Edits to an antibody Fv against ribosomal protein uS15

The binder covered a mostly helical surface of small ribosomal subunit protein uS15 from Methylacidiphilum infernorum, where leucines lie among many positively charged arginines. All structures and binding outcomes here were estimated by computation, and none has been measured.

Target sequence: MEVETDKKKLIESFRLHEKDTGSAVVQVALLTQKIKRLTAHLQNNRKDHSSRRGLLRMVNRRRKLLEYLNRTEPEKYREMLSRLSLRK

Starting Fv: VH: QITLKESGPTLVKPTQTLTLTCSFSGFSLDDPAFADGWIRQPPGKALEWLALIFYNDDKLHTTSLKTRLTISKDTSKNQVVLTMTNMDPVDTATYYCARFRDVVLFGDGEIEIWGQGTTVTVSS VL: ELVLTQPPSVSAAPGQKVTISCSGSSSDGGEYLVSWYQQLPGTAPKLLIYDTNIRHSGIPDRFSGSKSGTSATLGITGLQTGDEADYYCGTYDVVLQDWVFGGGTELTVL

Binder residues carry HC (heavy chain) or LC (light chain) and are numbered sequentially along each chain; unprefixed residues are the target's. Each design was made from and compared with the reference, the best design so far, initially the starting Fv.

HC D58->Y / LC Q97->L was a probable large impairment to predicted binding. HC D58, in CDR-H2, had rested against K88, while LC Q97 only grazed Q43. Removing an acid beside a lysine may have hurt, but the design had no reliable pose in which to check, and neither edit was isolated.

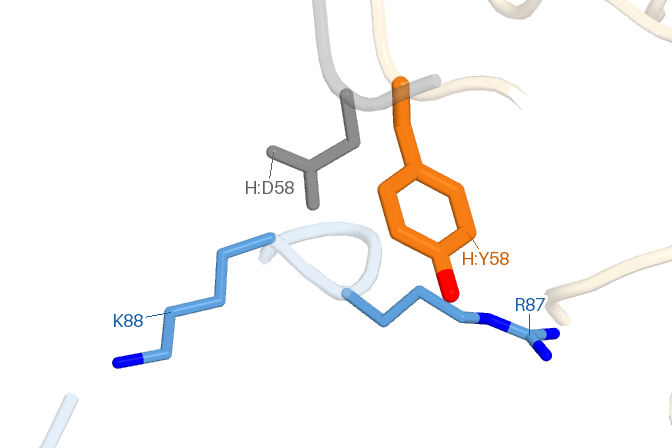
HC D58->Y beside R87 and K88, with the old side chain gray, the new one orange and target residues blue. Throughout, dashed lines are the polar contacts of just the one model drawn; the text follows the consensus of the predictions, so the two can differ.

For HC P32->T / LC V95->Y, the predicted call was greatly reduced binding. HC P32 had lain against L81, and LC V95 against L42, Q43 and R52. The design could not be placed with confidence. A polar threonine may have suited the leucine poorly, or tyrosine may have been too bulky for the valine's site.

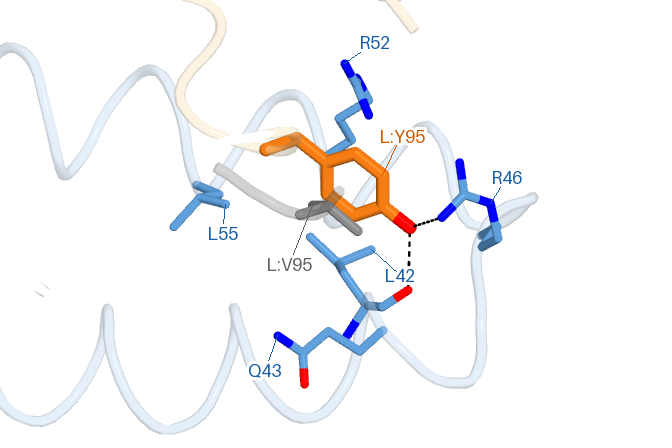
LC V95->Y among L42, Q43, R46, R52 and L55.

HC P32->I was expected to lower affinity for the target. Isoleucine could in principle have kept a hydrophobic contact with L81, yet no dependable pose emerged. This single edit suggested that proline's compact ring, or its restraint of the CDR-H1 backbone, mattered more than hydrophobicity alone.

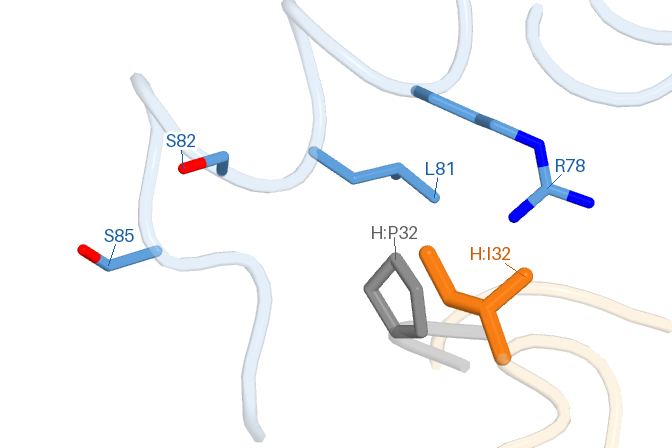
HC P32->I with R78, L81, S82 and S85.

LC E31->F made predicted binding little different, and the reference stayed. Glutamate and phenylalanine alike only brushed R53 and L56, so the aromatic ring apparently found no useful packing.

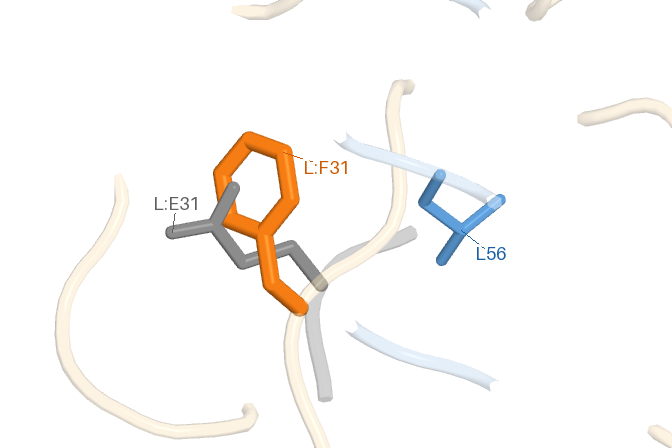
LC E31->F beside L56.

Modelled binding under LC G29->Q was about preserved, and the edit was not kept. The glycine had been in faint contact with R53, and glutamine made no lasting contact, suggesting that this CDR-L1 position contributed little directly.

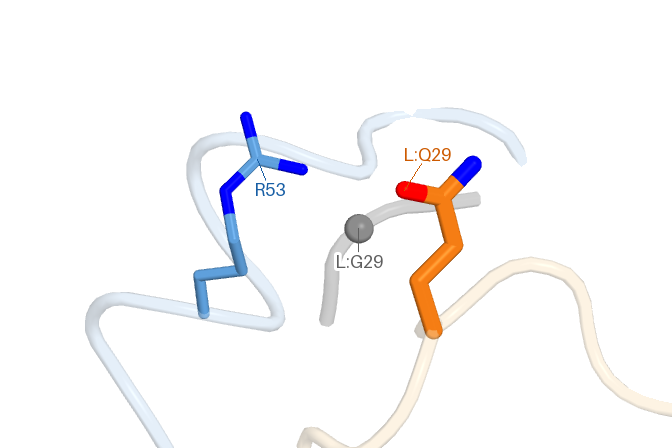
LC G29->Q beside R53.

The predicted effect of HC V104->D / LC D28->K on binding was strongly unfavorable. HC V104 had made a backbone hydrogen bond to R62, and LC D28 had leaned on H49. With no trustworthy pose, the cause was uncertain: aspartate may have disturbed CDR-H3, or lysine may have been repelled by the basic surface.

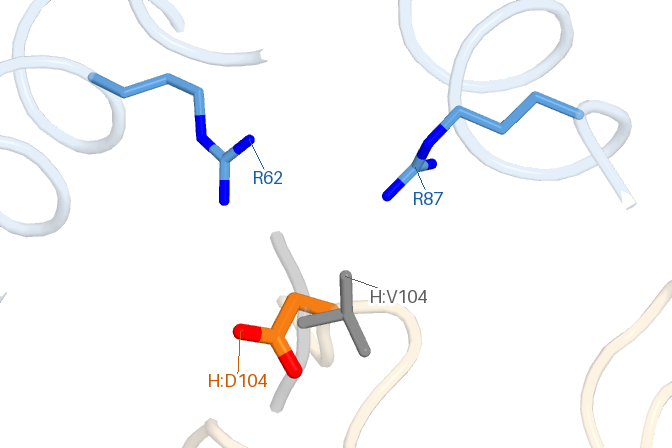
HC V104->D, laid onto the earlier design's pose, with R62 and R87.

HC N56->E / HC L105->M / LC G29->E was computed to be a probable severe impairment. HC L105 had packed against L84, whereas HC N56 only skimmed S85, L86 and K88, and LC G29 skimmed R53. Flexible methionine may have loosened the leucine pairing, but no confident placement was available to show it.

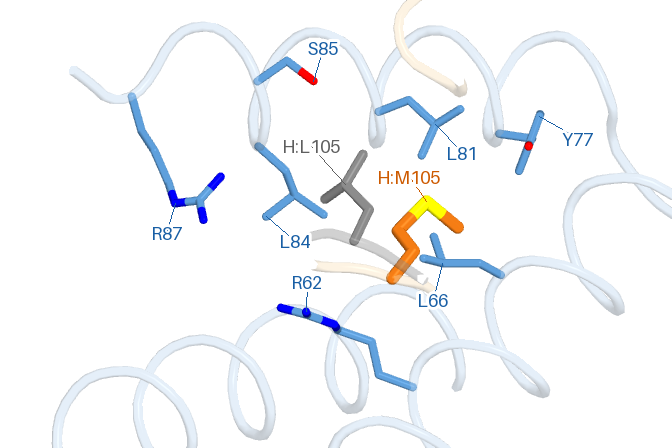
HC L105->M, laid onto the earlier design's pose, with R62, L66, Y77, L81, L84, S85 and R87.

For HC A33->I / HC N56->Y, the prediction was reduced binding. HC A33 had sat just within reach of Y77 and L81, and HC N56 of S85, L86 and K88. Both replacements added bulk, so crowding was plausible, though the pose was too uncertain to tell.

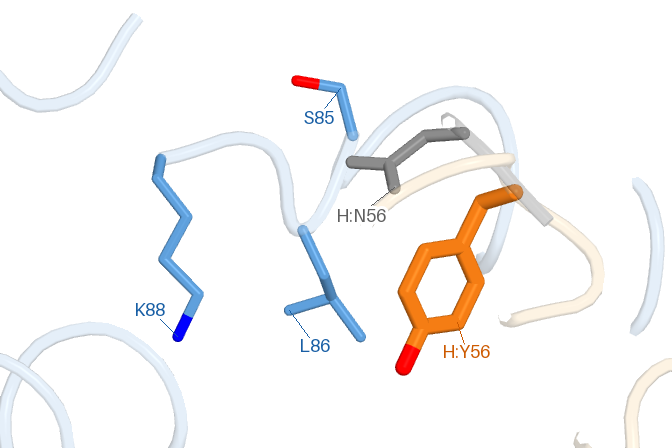
HC N56->Y with S85, L86 and K88.

HC A33->E / HC D108->Q was expected to raise affinity, and became the reference. Where alanine had hardly reached, HC E33 packed against Y77 and L81, hydrogen-bonded to Y77 and formed a salt bridge with R78. Glutamate seemed to suit this mixed patch, offering methylenes for packing and a charged tip.

HC Q108 gave up the aspartate's salt bridge with R63. Elsewhere, LC E31 settled against L56 and R57, pairing with the arginine's charge, and LC V95 left Q43. Neither edit was tested alone.

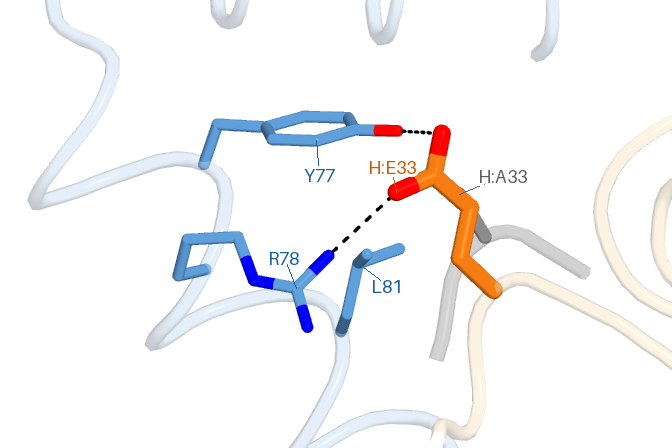
HC A33->E with Y77, R78 and L81.

HC E33->D / HC Y55->S made predicted binding weaker. The shorter acid hydrogen-bonded to N70 and Y77 but lost the R78 salt bridge and the packing against Y77 and L81. Serine lost the tyrosine's contact with S85, and HC L105 shifted from R62 and L84 to L81. New contacts from HC F54 and HC N56 to R87 apparently did not compensate.

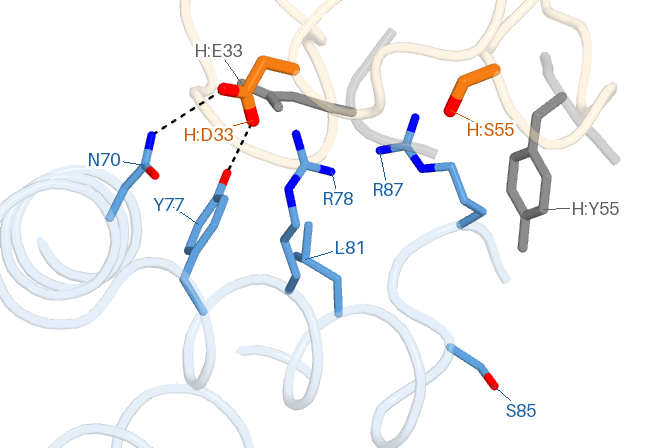
HC E33->D / HC Y55->S with N70, Y77, R78, L81, S85 and R87.

Predicted binding under HC A35->S / LC V95->I / LC W99->Y was improved, and all three edits entered the reference. LC V95 had by then packed only against L42; isoleucine also reached Q43, R52 and L55, with a backbone hydrogen bond to Q43. One extra carbon may have filled a site too tight for tyrosine.

The other two positions had no stable target contact before or after, though indirect effects could not be excluded. HC P32 also gained packing against S82 and a backbone hydrogen bond to S85.

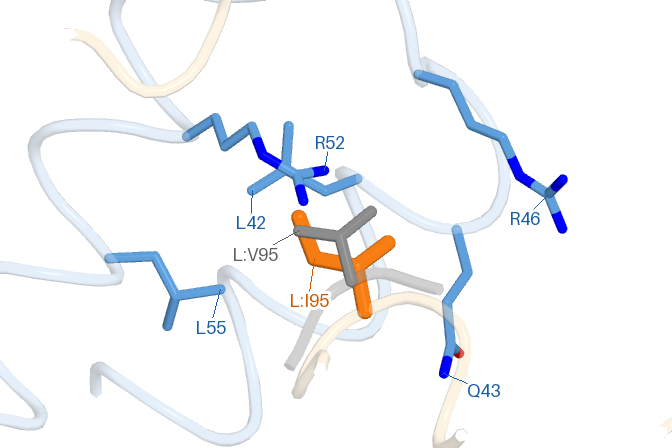
LC V95->I among L42, Q43, R46, R52 and L55.

The computed effect of HC E33->D / HC Y55->S / HC F106->Y on binding was unfavorable. HC D33 exchanged R78 and L81 for N70 and Y77, and HC S55 let go of S85 and L86. HC Y106 kept its hold on R63, met E67 and hydrogen-bonded to Y77, but lost phenylalanine's packing against L66 and L81. Hydrogen bonds to S85 also disappeared. The new polar contacts seemed a poor trade for covering the leucines.

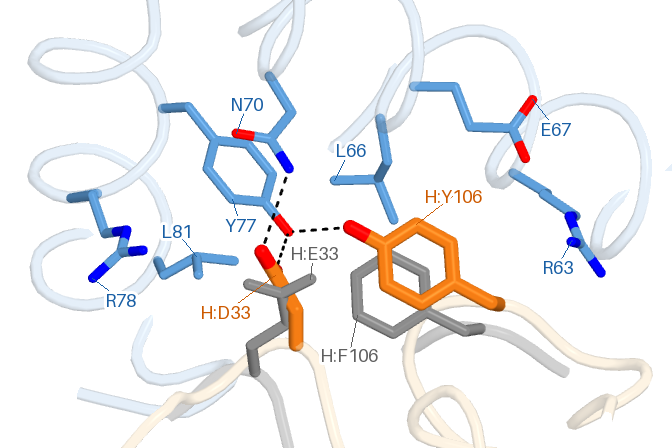
HC F106->Y / HC E33->D with R63, L66, E67, N70, Y77, R78 and L81.

HC P32->V / LC D93->V was a probable major impairment to modelled binding. HC V32 still touched L81 but lost S82 and the backbone bond to S85, consistent with a shaping role for proline. LC V93 could not replace the aspartate's salt bridge with R52. The HC Y55 contact with L86 went too, as did hydrogen bonds from HC N56 to S85 and LC I95 to Q43.

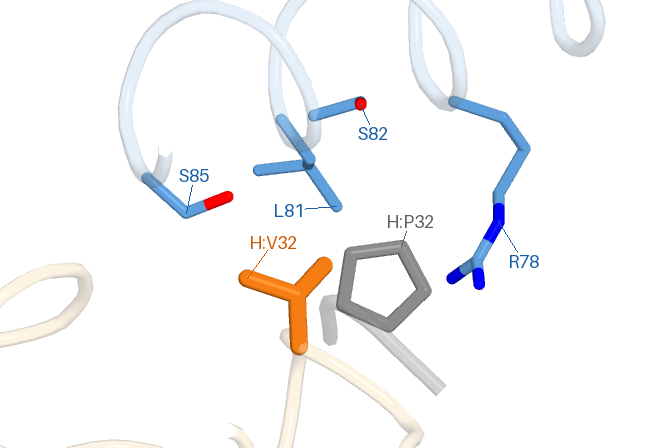
HC P32->V with R78, L81, S82 and S85.

For HC E33->D / HC V104->L / LC G29->F, the predicted call was sharply reduced binding. This time aspartate kept the R78 salt bridge and bonded to Y77, but again lost L81. HC L104 retained the backbone bond to R62 and added L86, while LC F29 found no steady partner. HC P32 came away from S82 and S85, and HC Y55 from S85, which may have outweighed the gains. No single edit could be blamed.

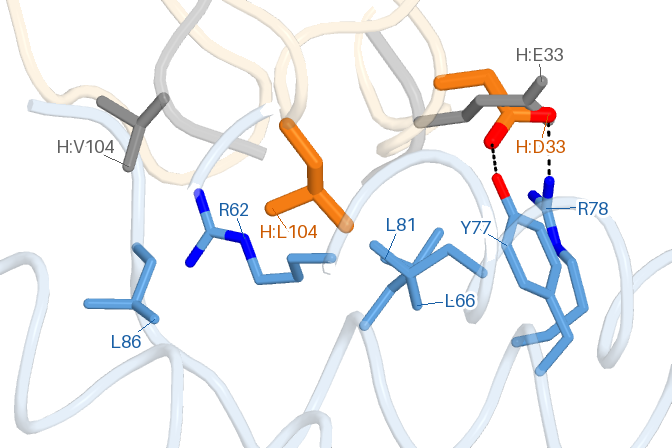
HC E33->D / HC V104->L with R62, L66, Y77, R78, L81 and L86.

LC L96->A was expected to raise affinity, and was carried forward. Leucine had lain against R46; alanine made no stable contact, and neighboring LC I95 took up R46 instead. HC F106 gained Y77 and LC D28 gained L56, although the LC D93 salt bridge with R52 was lost. Trimming the side chain may have let the surrounding loops seat better.

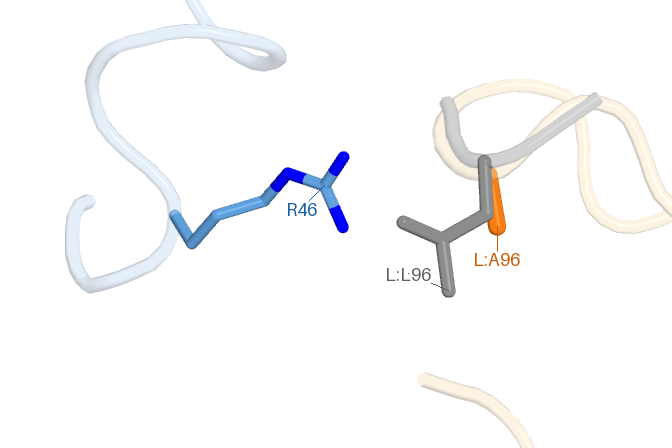
LC L96->A beside R46.

HC Y55->S / HC F106->I / HC G107->L made predicted binding much weaker. HC S55 again lost S85 and L86. HC I106 still touched R63 but lost the backbone bond to it, along with L66, Y77 and L81. HC L107 packed against V59, which glycine had only grazed, but the HC E110 salt bridge with R63 and the HC P32 bond to S85 vanished. Losing two aromatic rings and a flexible glycine may have unseated the heavy chain loops.

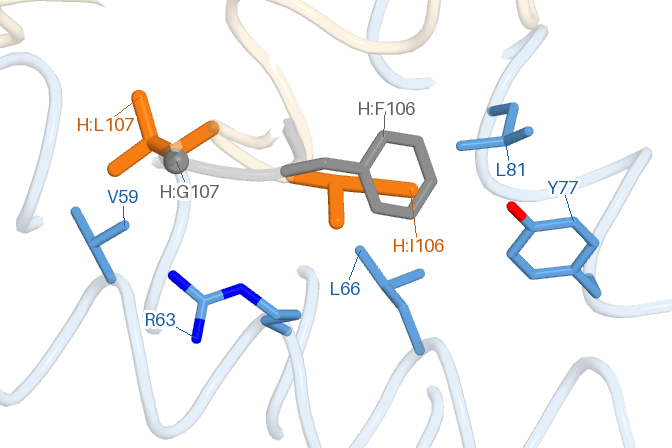
HC F106->I / HC G107->L with V59, R63, L66, Y77 and L81.

The best design overall carried HC A33->E / HC A35->S / HC D108->Q / LC V95->I / LC L96->A / LC W99->Y. It was predicted to bind far better than the start, with moderate confidence in its interface.

Final Fv: VH: QITLKESGPTLVKPTQTLTLTCSFSGFSLDDPEFSDGWIRQPPGKALEWLALIFYNDDKLHTTSLKTRLTISKDTSKNQVVLTMTNMDPVDTATYYCARFRDVVLFGQGEIEIWGQGTTVTVSS VL: ELVLTQPPSVSAAPGQKVTISCSGSSSDGGEYLVSWYQQLPGTAPKLLIYDTNIRHSGIPDRFSGSKSGTSATLGITGLQTGDEADYYCGTYDVIAQDYVFGGGTELTVL

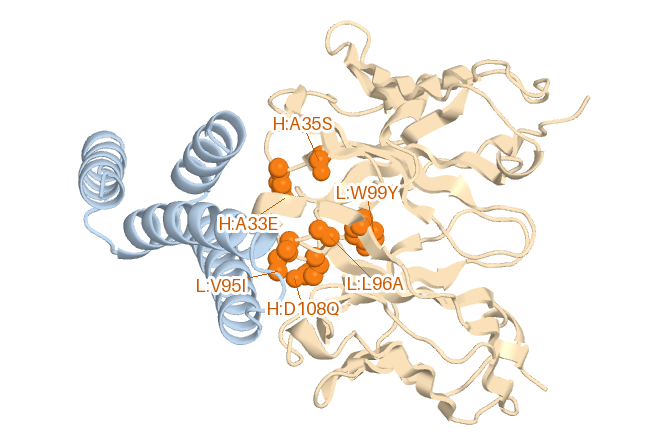
The whole final complex, with the target pale blue, the binder pale orange and side chains that differ from the start as orange spheres.

The predictions favored a binder that covered the target's leucines and met its basic residues with acids. On the heavy chain, that meant rigid HC P32 and the longer acid HC E33 against L81, aromatic HC Y55 against S85 and L86, and HC F106 across R63, L66, Y77 and L81. HC L105 covered L84, and HC V104 and HC N56 supplied hydrogen bonds. On the light chain, they favored medium-sized, aliphatic LC I95 against L42 and L55, with a small residue at LC 96. Most of these preferences rested on combined edits.

The final salt bridges joined HC D58 to K88, HC E110 to R63, LC D28 to R52 and LC E31 to R57, though individual bridges came and went as designs improved. The predictions disfavored designs that replaced HC P32, shortened HC E33 or HC Y55, or exchanged HC F106, even where new contacts appeared in return.